# Minibinder mutations at the surface of a Pseudoalteromonas phenolica methyltransferase domain protein

The binder covers an exposed β-strand, a short helix and neighbouring loops on a methyltransferase domain protein from Pseudoalteromonas phenolica. This surface mixes nonpolar side chains, charged groups and accessible backbone. All structures and binding changes described here are computed, not measured.

Target sequence: MIATPDKLSTAKQFSKAAGQYKQHAYVQKLAAELLFSRLNKRSQVMLDLGAGPLLHQHKLKHHSDCLVAMDLSLGMLSETHPENNVSRVCADMDNLPFSDNVLDTIFSNFAIQWSADPKTLFKSLHSASKPGSQVLISTVLDGSLSEIAQAWKVVDDKQHINDFLNLTELINIAQSEGFKVVYSNQHCLQDYYDKPINALKSVKNIGANHLTECQKERGLLGKTAYKNLLSAFPLQDGKAIISYQVGILELTK

Starting binder, 66 residues: MDEYAYRLLKDEGAKAIILPNNEDGEIFFGVVFNDGKMTFKYPDKEEPLTEEEIEKVLKIYKPLFK

A model of the two together, with the target as the first chain:
């Protein structure tokens, strides 16, 4: 049965999004579980910073009277119906809208790597946090996506992977903005894909590559270069693997 | 809808769009501006919020945002 052009376009977009979403959600889910293991008190106001499609609202709601689910993507915030006492806010983490001293808990899973200005972000989070607050963050650190970086070396010498902070830099920024570090760790977590193209597409969704800047120069990457990139992608047991260095950080004010 | 909200955030001095936690289909409910002003409205109709609706949203959101 041949799908109509509209159905085929929809199925292609859904399949592409589902594949990237499912695989990315696995590492993101593991990172979230590491944060949940440290979430053991109830708060009045909790922020889910970078909430996406509200993946964690069920768990977070049990620890708060009011959950604010914040993301810059209206489409993501709209995909899932919020539970009672969950407020959805579209805002930029680099321009936080919160009053001083209103947040009891900040939960941010796989999101702050999107920030263009981590120092200002932590300053704003500190200002919005109450004394004694808990801040739980997971993020992508330096050393992530080595498979993609290696594959690109056969194509050119340009930078194709974002500059990520290392754990020490992240801690130093948080401390310099007034936070105390209660816990920090780094984990190597991996996503698996059937094909290299799925692995390459997955990293667009986490703010992890420079392709947005390269898109202004559409057509710079020819068919041959793209085929070479895919062929150079390392495989393990027939699977394309993406490795993430995941930072876990618990802060207090 | 998304284009309108992003234009508010980018070009018209908004820093947050508050989506209502209400019945289906409403995407825009409140706007928090960089100067601290808040407005609330239905995204798809001209009718203003009732006094009860305004009291409800302000009780929740006015303490949170500046």

At the start, the binder's first helix rests against target Leu74. Binder Ile17 and Leu19 pair through their backbones with target Cys90 and Arg88, while the binder's C-terminal residues meet target Val45, Val89 and the loop from Pro97 to Asp100. Each mutant is built from the current lead, the best design so far, and compared with it.

## 1. L9V+I17N+D24E

Once L9V+I17N+D24E is made, the binder is predicted to grip the target more loosely than the starting design, which remains the lead. Binder Leu9 grazes target Leu72 and Cys90, whereas the shorter valine makes no lasting contact. Asn17 keeps the backbone bond to target Cys90, and position 24 stays out of contact. Reduced nonpolar bulk near Cys90 may be responsible, but the mutations are not separated.

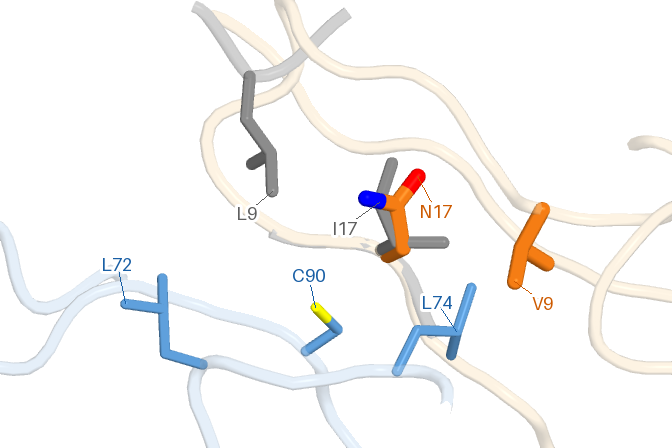
I17N and L9V near target Leu72, Leu74 and Cys90, with old side chains gray, new ones orange and target residues blue. Only one of the repeated predictions is pictured each time, with dashes for its possible hydrogen bonds; only those that persist from model to model count as bonds in the text.

## 2. I17G+L19E+F65S

With I17G+L19E+F65S, the binder's predicted hold loosens sharply, and the mutant is dropped. It cannot be placed on the target with confidence. The mutations remove nonpolar side chains from the paired strand and the C-terminus together: binder Leu19 had covered target Leu74 and Arg88, and Phe65 had covered Val89, Pro97 and Phe98. The cost of each is unknown.

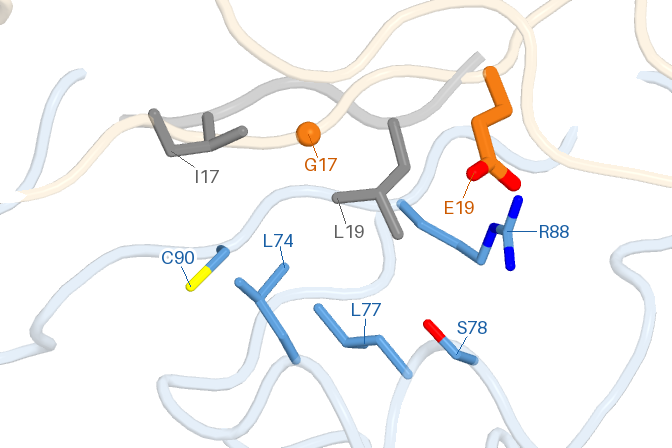
L19E and I17G, laid onto the earlier pose, near target Leu74, Arg88 and Cys90.

## 3. K15M+E26R+Y61R

For K15M+E26R+Y61R, the model predicts severely impaired binding, so the lead stands. The binder shifts, and position 15 moves from target Pro97 to Leu74, Leu77 and Arg88. Binder Arg61 loses the tyrosine's contact with target Ser87, and position 26 has no stable partner before or after. The methionine's new packing appears to reflect a displaced binder.

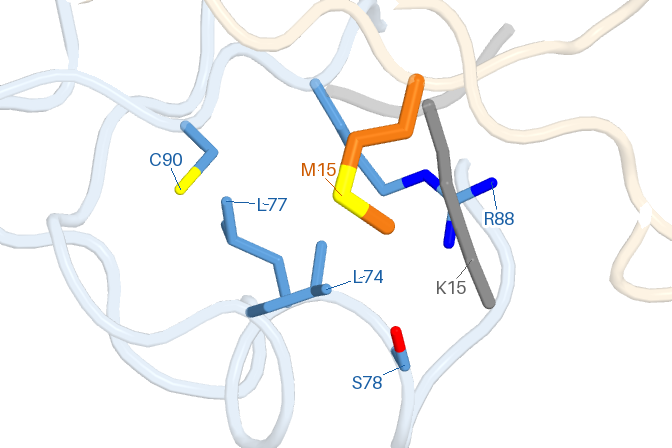
K15M, with the old binder laid onto the new pose, near target Leu74, Leu77 and Arg88.

## 4. Y6E+A16R+F65L

The predicted affinity conferred by Y6E+A16R+F65L trails far behind that of the current lead, which is retained. Binder Glu6 lacks the tyrosine's hydrogen bond to the backbone of target Leu74. Arg16 reaches target Val89 as well as Pro97, while Leu65 gives up Val89 and Lys15 leaves Pro97. Losing the tyrosine or placing a charge against nonpolar residues could each contribute.

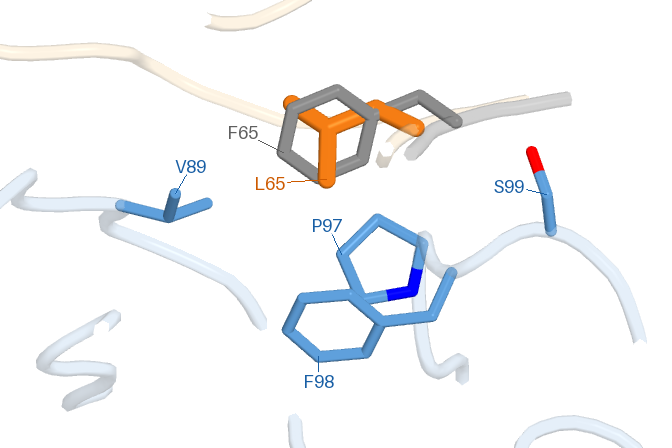
F65L near target Val89, Pro97, Phe98 and Ser99.

## 5. L64Q

Once L64Q is made, the binder is expected to grip far more loosely than the current lead, and the mutation is rejected. Binder Leu64 lies against target Val45 and bonds through its backbone to Ser99. Glutamine keeps neither interaction, the binder shifts, and neighbouring Phe65 loses its packing. The nonpolar leucine therefore seems to seat the whole C-terminal segment.

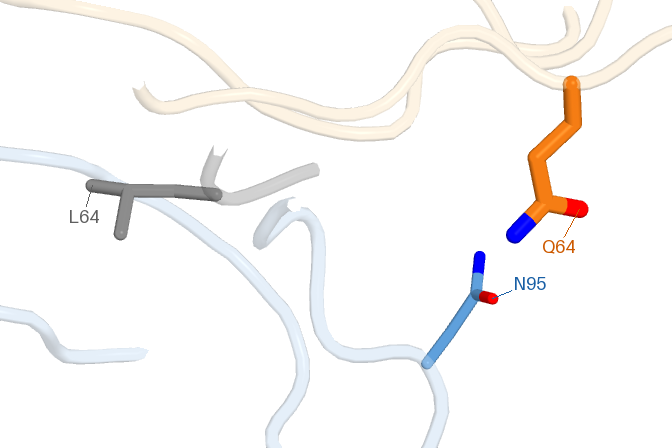
L64Q, with the old binder laid onto the new pose, near target Asn95.

## 6. I17Y

With I17Y, the modelled hold on the target loosens, and isoleucine is kept. Binder Tyr17 preserves the backbone bond to target Cys90 and adds contact with Leu74, while binder Glu26 gains a salt bridge to target Arg88. These gains do not explain the decline, though a large ring may fit poorly here.

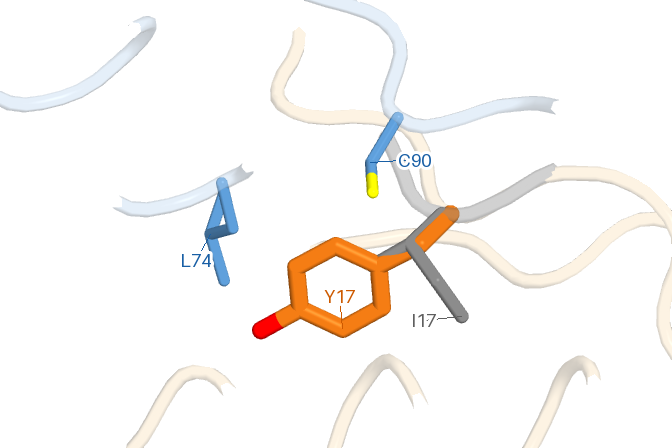
I17Y near target Leu74 and Cys90.

## 7. I17L

For I17L, the model predicts essentially unaltered binding, and the lead is unchanged. Binder Leu17 maintains the backbone bond and also rests against target Cys90. An aliphatic side chain of the same size appears to serve equally well, whatever its branching.

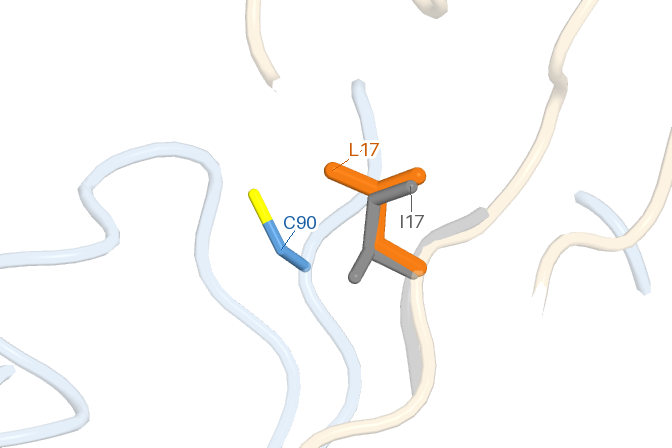
I17L beside target Cys90.

## 8. I17Q

The computed affinity conferred by I17Q trails that of the current lead, so it is not adopted. The backbone bond to target Cys90 persists, and binder Tyr6 gains packing against target Leu74, so the contacts offer no direct explanation. Taken with the asparagine, tyrosine and leucine mutants, the result suggests that position 17 prefers a medium-sized aliphatic side chain.

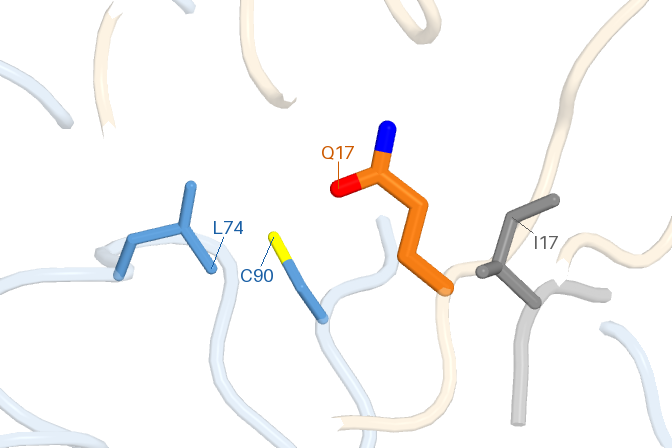
I17Q near target Leu74 and Cys90.

## 9. F65L

Once F65L is made alone, the binder is predicted to grip more tightly, and this mutant becomes the current lead. Binder Leu65 no longer reaches target Val89 but retains Pro97, Phe98 and the backbone bond to Ser99. At the other end, binder Met1 gains contact with target Ser78. The smaller side chain may let the binder settle more comfortably. The decline in mutant 4 thus probably involves Y6E, A16R or both.

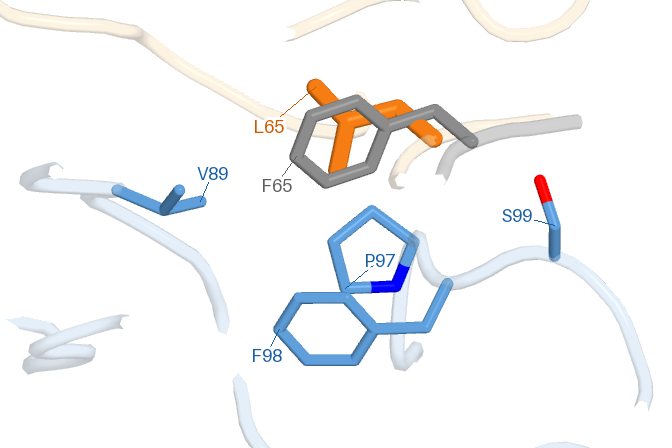
F65L beside target Val89, Pro97, Phe98 and Ser99.

## 10. I18P

With I18P, the predicted hold loosens greatly, and the F65L lead stays. Binder Ile18 only brushes target Arg88, and proline brushes Arg88 and Val89. Elsewhere, binder Met1 leaves target Ser78 and Pro63 loses its bond to Ser99. Proline lacks an amide hydrogen and restricts the backbone, so it probably distorts the strand between the pairing residues 17 and 19.

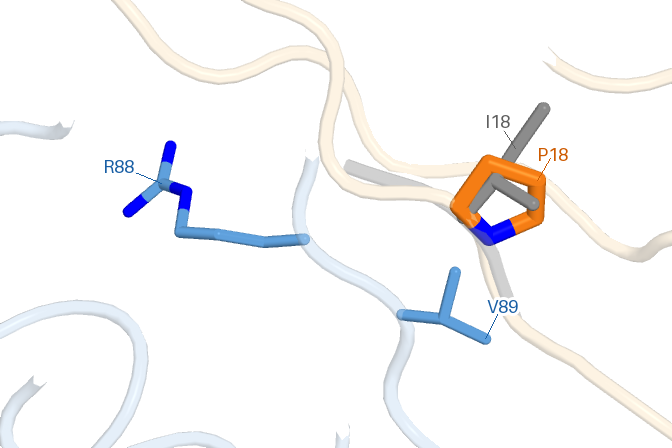
I18P, with the old binder laid onto the new pose, near target Arg88 and Val89.

## 11. D2E+L19I+L65F

For D2E+L19I+L65F, the model predicts impaired binding, and the mutant is set aside. In the lead, binder Asp2 bonds to target Ser73 and the backbone of Leu74 and Gly75. In a shifted pose, Glu2 keeps the Gly75 bond, touches Leu74 and bonds to target Ser15. Binder Ile19, Met1 and Ala5 all lose Leu74, while Phe65 regains Val89. Undoing F65L plausibly accounts for part of the decline.

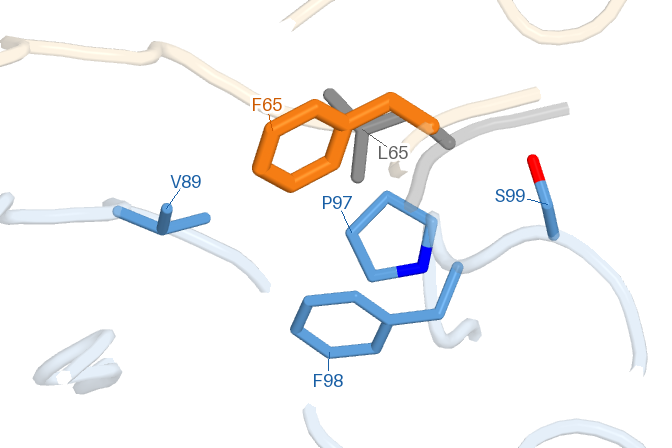
L65F, with the old binder laid onto the new pose, near target Val89, Pro97 and Phe98.

## 12. L19I

The predicted affinity conferred by L19I roughly equals that of the current lead, which keeps its leucine. Binder Ile19 preserves backbone bonding to target Arg88 and packing against Leu74 and Arg88, and also reaches Leu77. Either aliphatic residue seems to suit this site, making L19I an unlikely sole cause of the preceding decline.

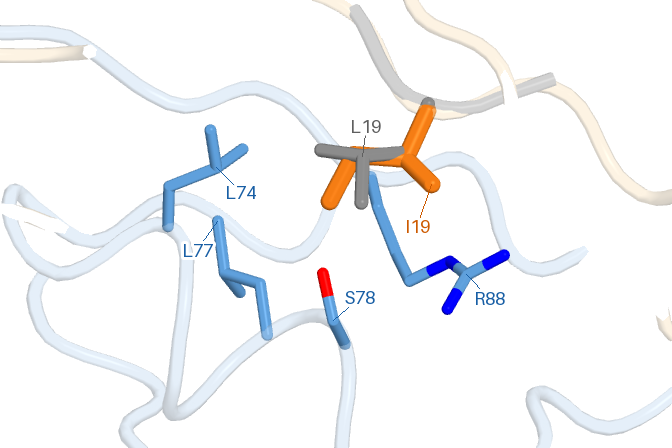
L19I near target Leu74, Leu77, Ser78 and Arg88.

## 13. D2Q+K10Y+A16W

Once D2Q+K10Y+A16W is made, the binder is expected to grip more loosely than the current lead, and none of these mutations is kept. Binder Gln2 retains the aspartate's hydrogen bonds and adds one to the backbone of target Leu72. Tyr10 newly bonds to target Asp92, and Trp16 stays on Pro97. However, binder Met1, Leu9 and Lys15 lose target Ser78, Ala91 and Pro97, respectively. The added bulk may displace existing contacts.

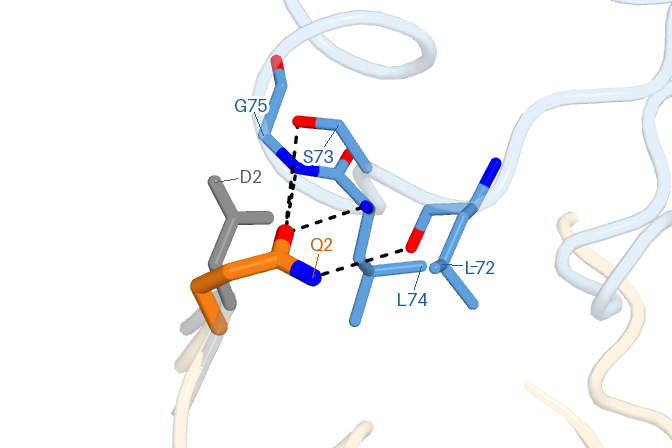
D2Q near target Leu72, Ser73, Leu74 and Gly75.

## 14. A5G+K15R+L64E

With A5G+K15R+L64E, the computed hold loosens sharply, leaving the lead in place. Binder Gly5 retains only marginal contact with target Leu74, while Arg15 adds bonds to Asn95 and the Leu96 backbone. Glu64 loses target Val45 and Ser99, and the binder shifts so that its Ile60 meets Phe98 and Ser99. The resemblance to L64Q points to position 64, although glycine may also destabilize the first helix.

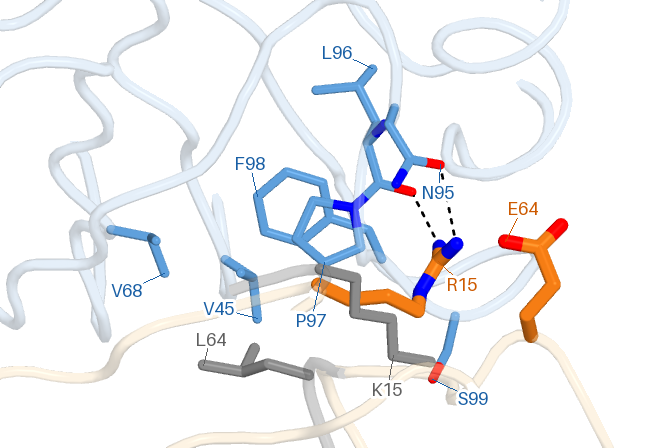
K15R and L64E near target Val45, Asn95, Pro97 and Ser99.

## 15. L9E+N21G+L64H

For L9E+N21G+L64H, the model predicts severely impaired binding, and the mutant is discarded. Binder Glu9 replaces packing against target Ala91 with a negative charge close to Asp92, where repulsion is likely. Gly21 loses a faint contact with target Arg88. His64, like glutamine and glutamate, fails to keep Val45 and Ser99. Both positions 9 and 64 are plausible contributors.

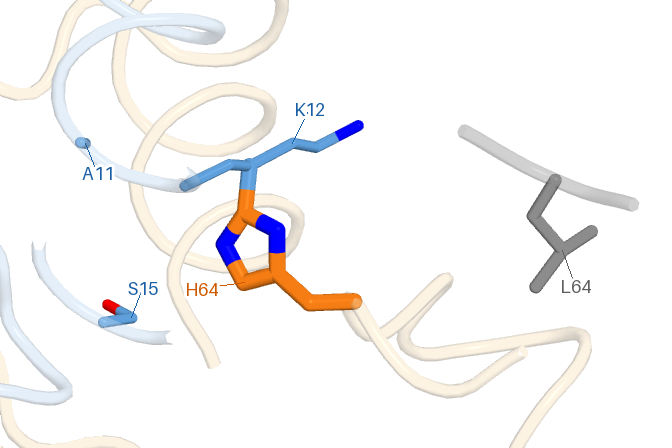
L64H, with the old binder laid onto the new pose, near target Ala11, Lys12 and Ser15.

## 16. K10A

The expected affinity conferred by K10A about equals that of the current lead, and lysine is retained. Binder Lys10 has no persistent target contact in this lead. Alanine touches target Ala3, while binder Leu9 loses Ala91. The lysine side chain appears to contribute little in this setting.

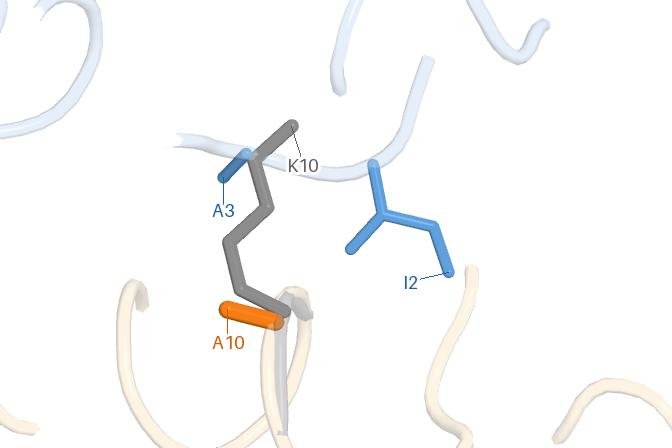
K10A, with the old binder laid onto the new pose, near target Ile2 and Ala3.

## 17. Y61I

Once Y61I is made, the binder is predicted to grip more loosely than the current lead, so tyrosine stays. Binder Ile61 extends the contact with target Ser87 to Val68 and Val89, but binder Met1 leaves Ser78 and Pro63 loses its bond to Ser99. The extra local packing may come at the expense of the fit elsewhere.

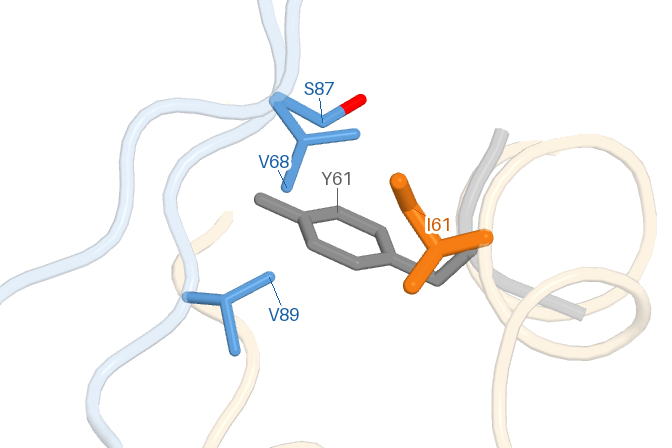
Y61I, with the old binder laid onto the new pose, near target Val68, Ser87 and Val89.

## 18. N21D+I27Q+P63K

With N21D+I27Q+P63K, the predicted hold tightens, and this mutant becomes the current lead. Where binder Asn21 only skimmed target Arg88, aspartate forms a salt bridge with it and a hydrogen bond to His81. Position 27, previously out of contact, now bonds to target Ser78 and lies against Arg88. Binder Lys63 trades the Ser99 bond for contact with target Cys66, while Lys15 and Tyr61 lose Pro97 and Ser87. Polar pairing around Arg88 plausibly helps, but no mutation is tested alone.

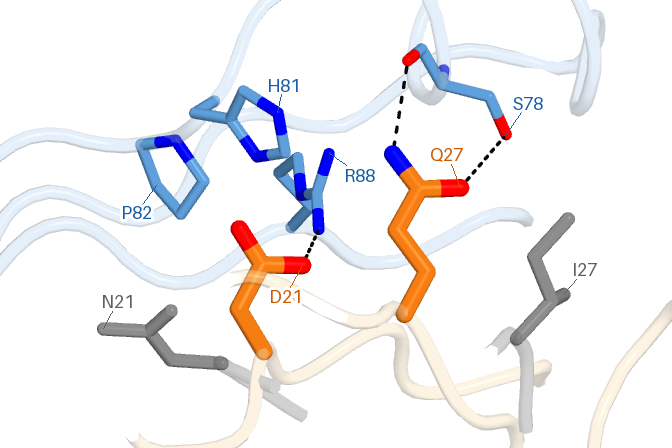
I27Q and N21D near target Ser78, His81, Pro82 and Arg88.

## Final design and target preferences

The best design carries N21D+I27Q+P63K+F65L. It is predicted to bind better than the starting design, with a confidently modelled interface.

Final sequence: MDEYAYRLLKDEGAKAIILPDNEDGEQFFGVVFNDGKMTFKYPDKEEPLTEEEIEKVLKIYKKLLK

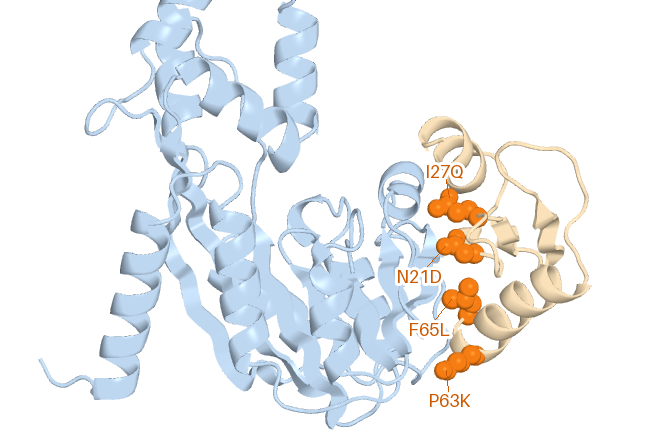
The final complex, with the target pale blue, the binder pale orange and side chains that differ from the start as orange spheres.

The predictions favor a binder that pairs its backbone with target Arg88 and Cys90, using leucine or isoleucine at positions 17 and 19. They also favor a nonpolar C-terminal anchor: Leu64 against target Val45 and Val68, and leucine over phenylalanine at position 65 against Pro97 and Phe98. Both residues bond through their backbones to target Ser99, and binder Lys66 forms a salt bridge with Asp100.

The best design also covers target Leu74 with its first helix, bonds to the Ser73 to Gly75 segment through Asp2, and places Leu9 against Ala91. Acidic Asp21 and polar Gln27 suit the surface around target Arg88, His81 and Ser78, though they are supported only jointly with Lys63.

The predictions disfavor polar or charged replacements for binder Leu64, proline at position 18, amide or large aromatic side chains at 17, and isoleucine in place of Tyr61. Less certainly, they argue against bulk at position 16 and negative charge near target Asp92. Added contacts alone do not ensure better predicted binding, particularly when existing ones are displaced.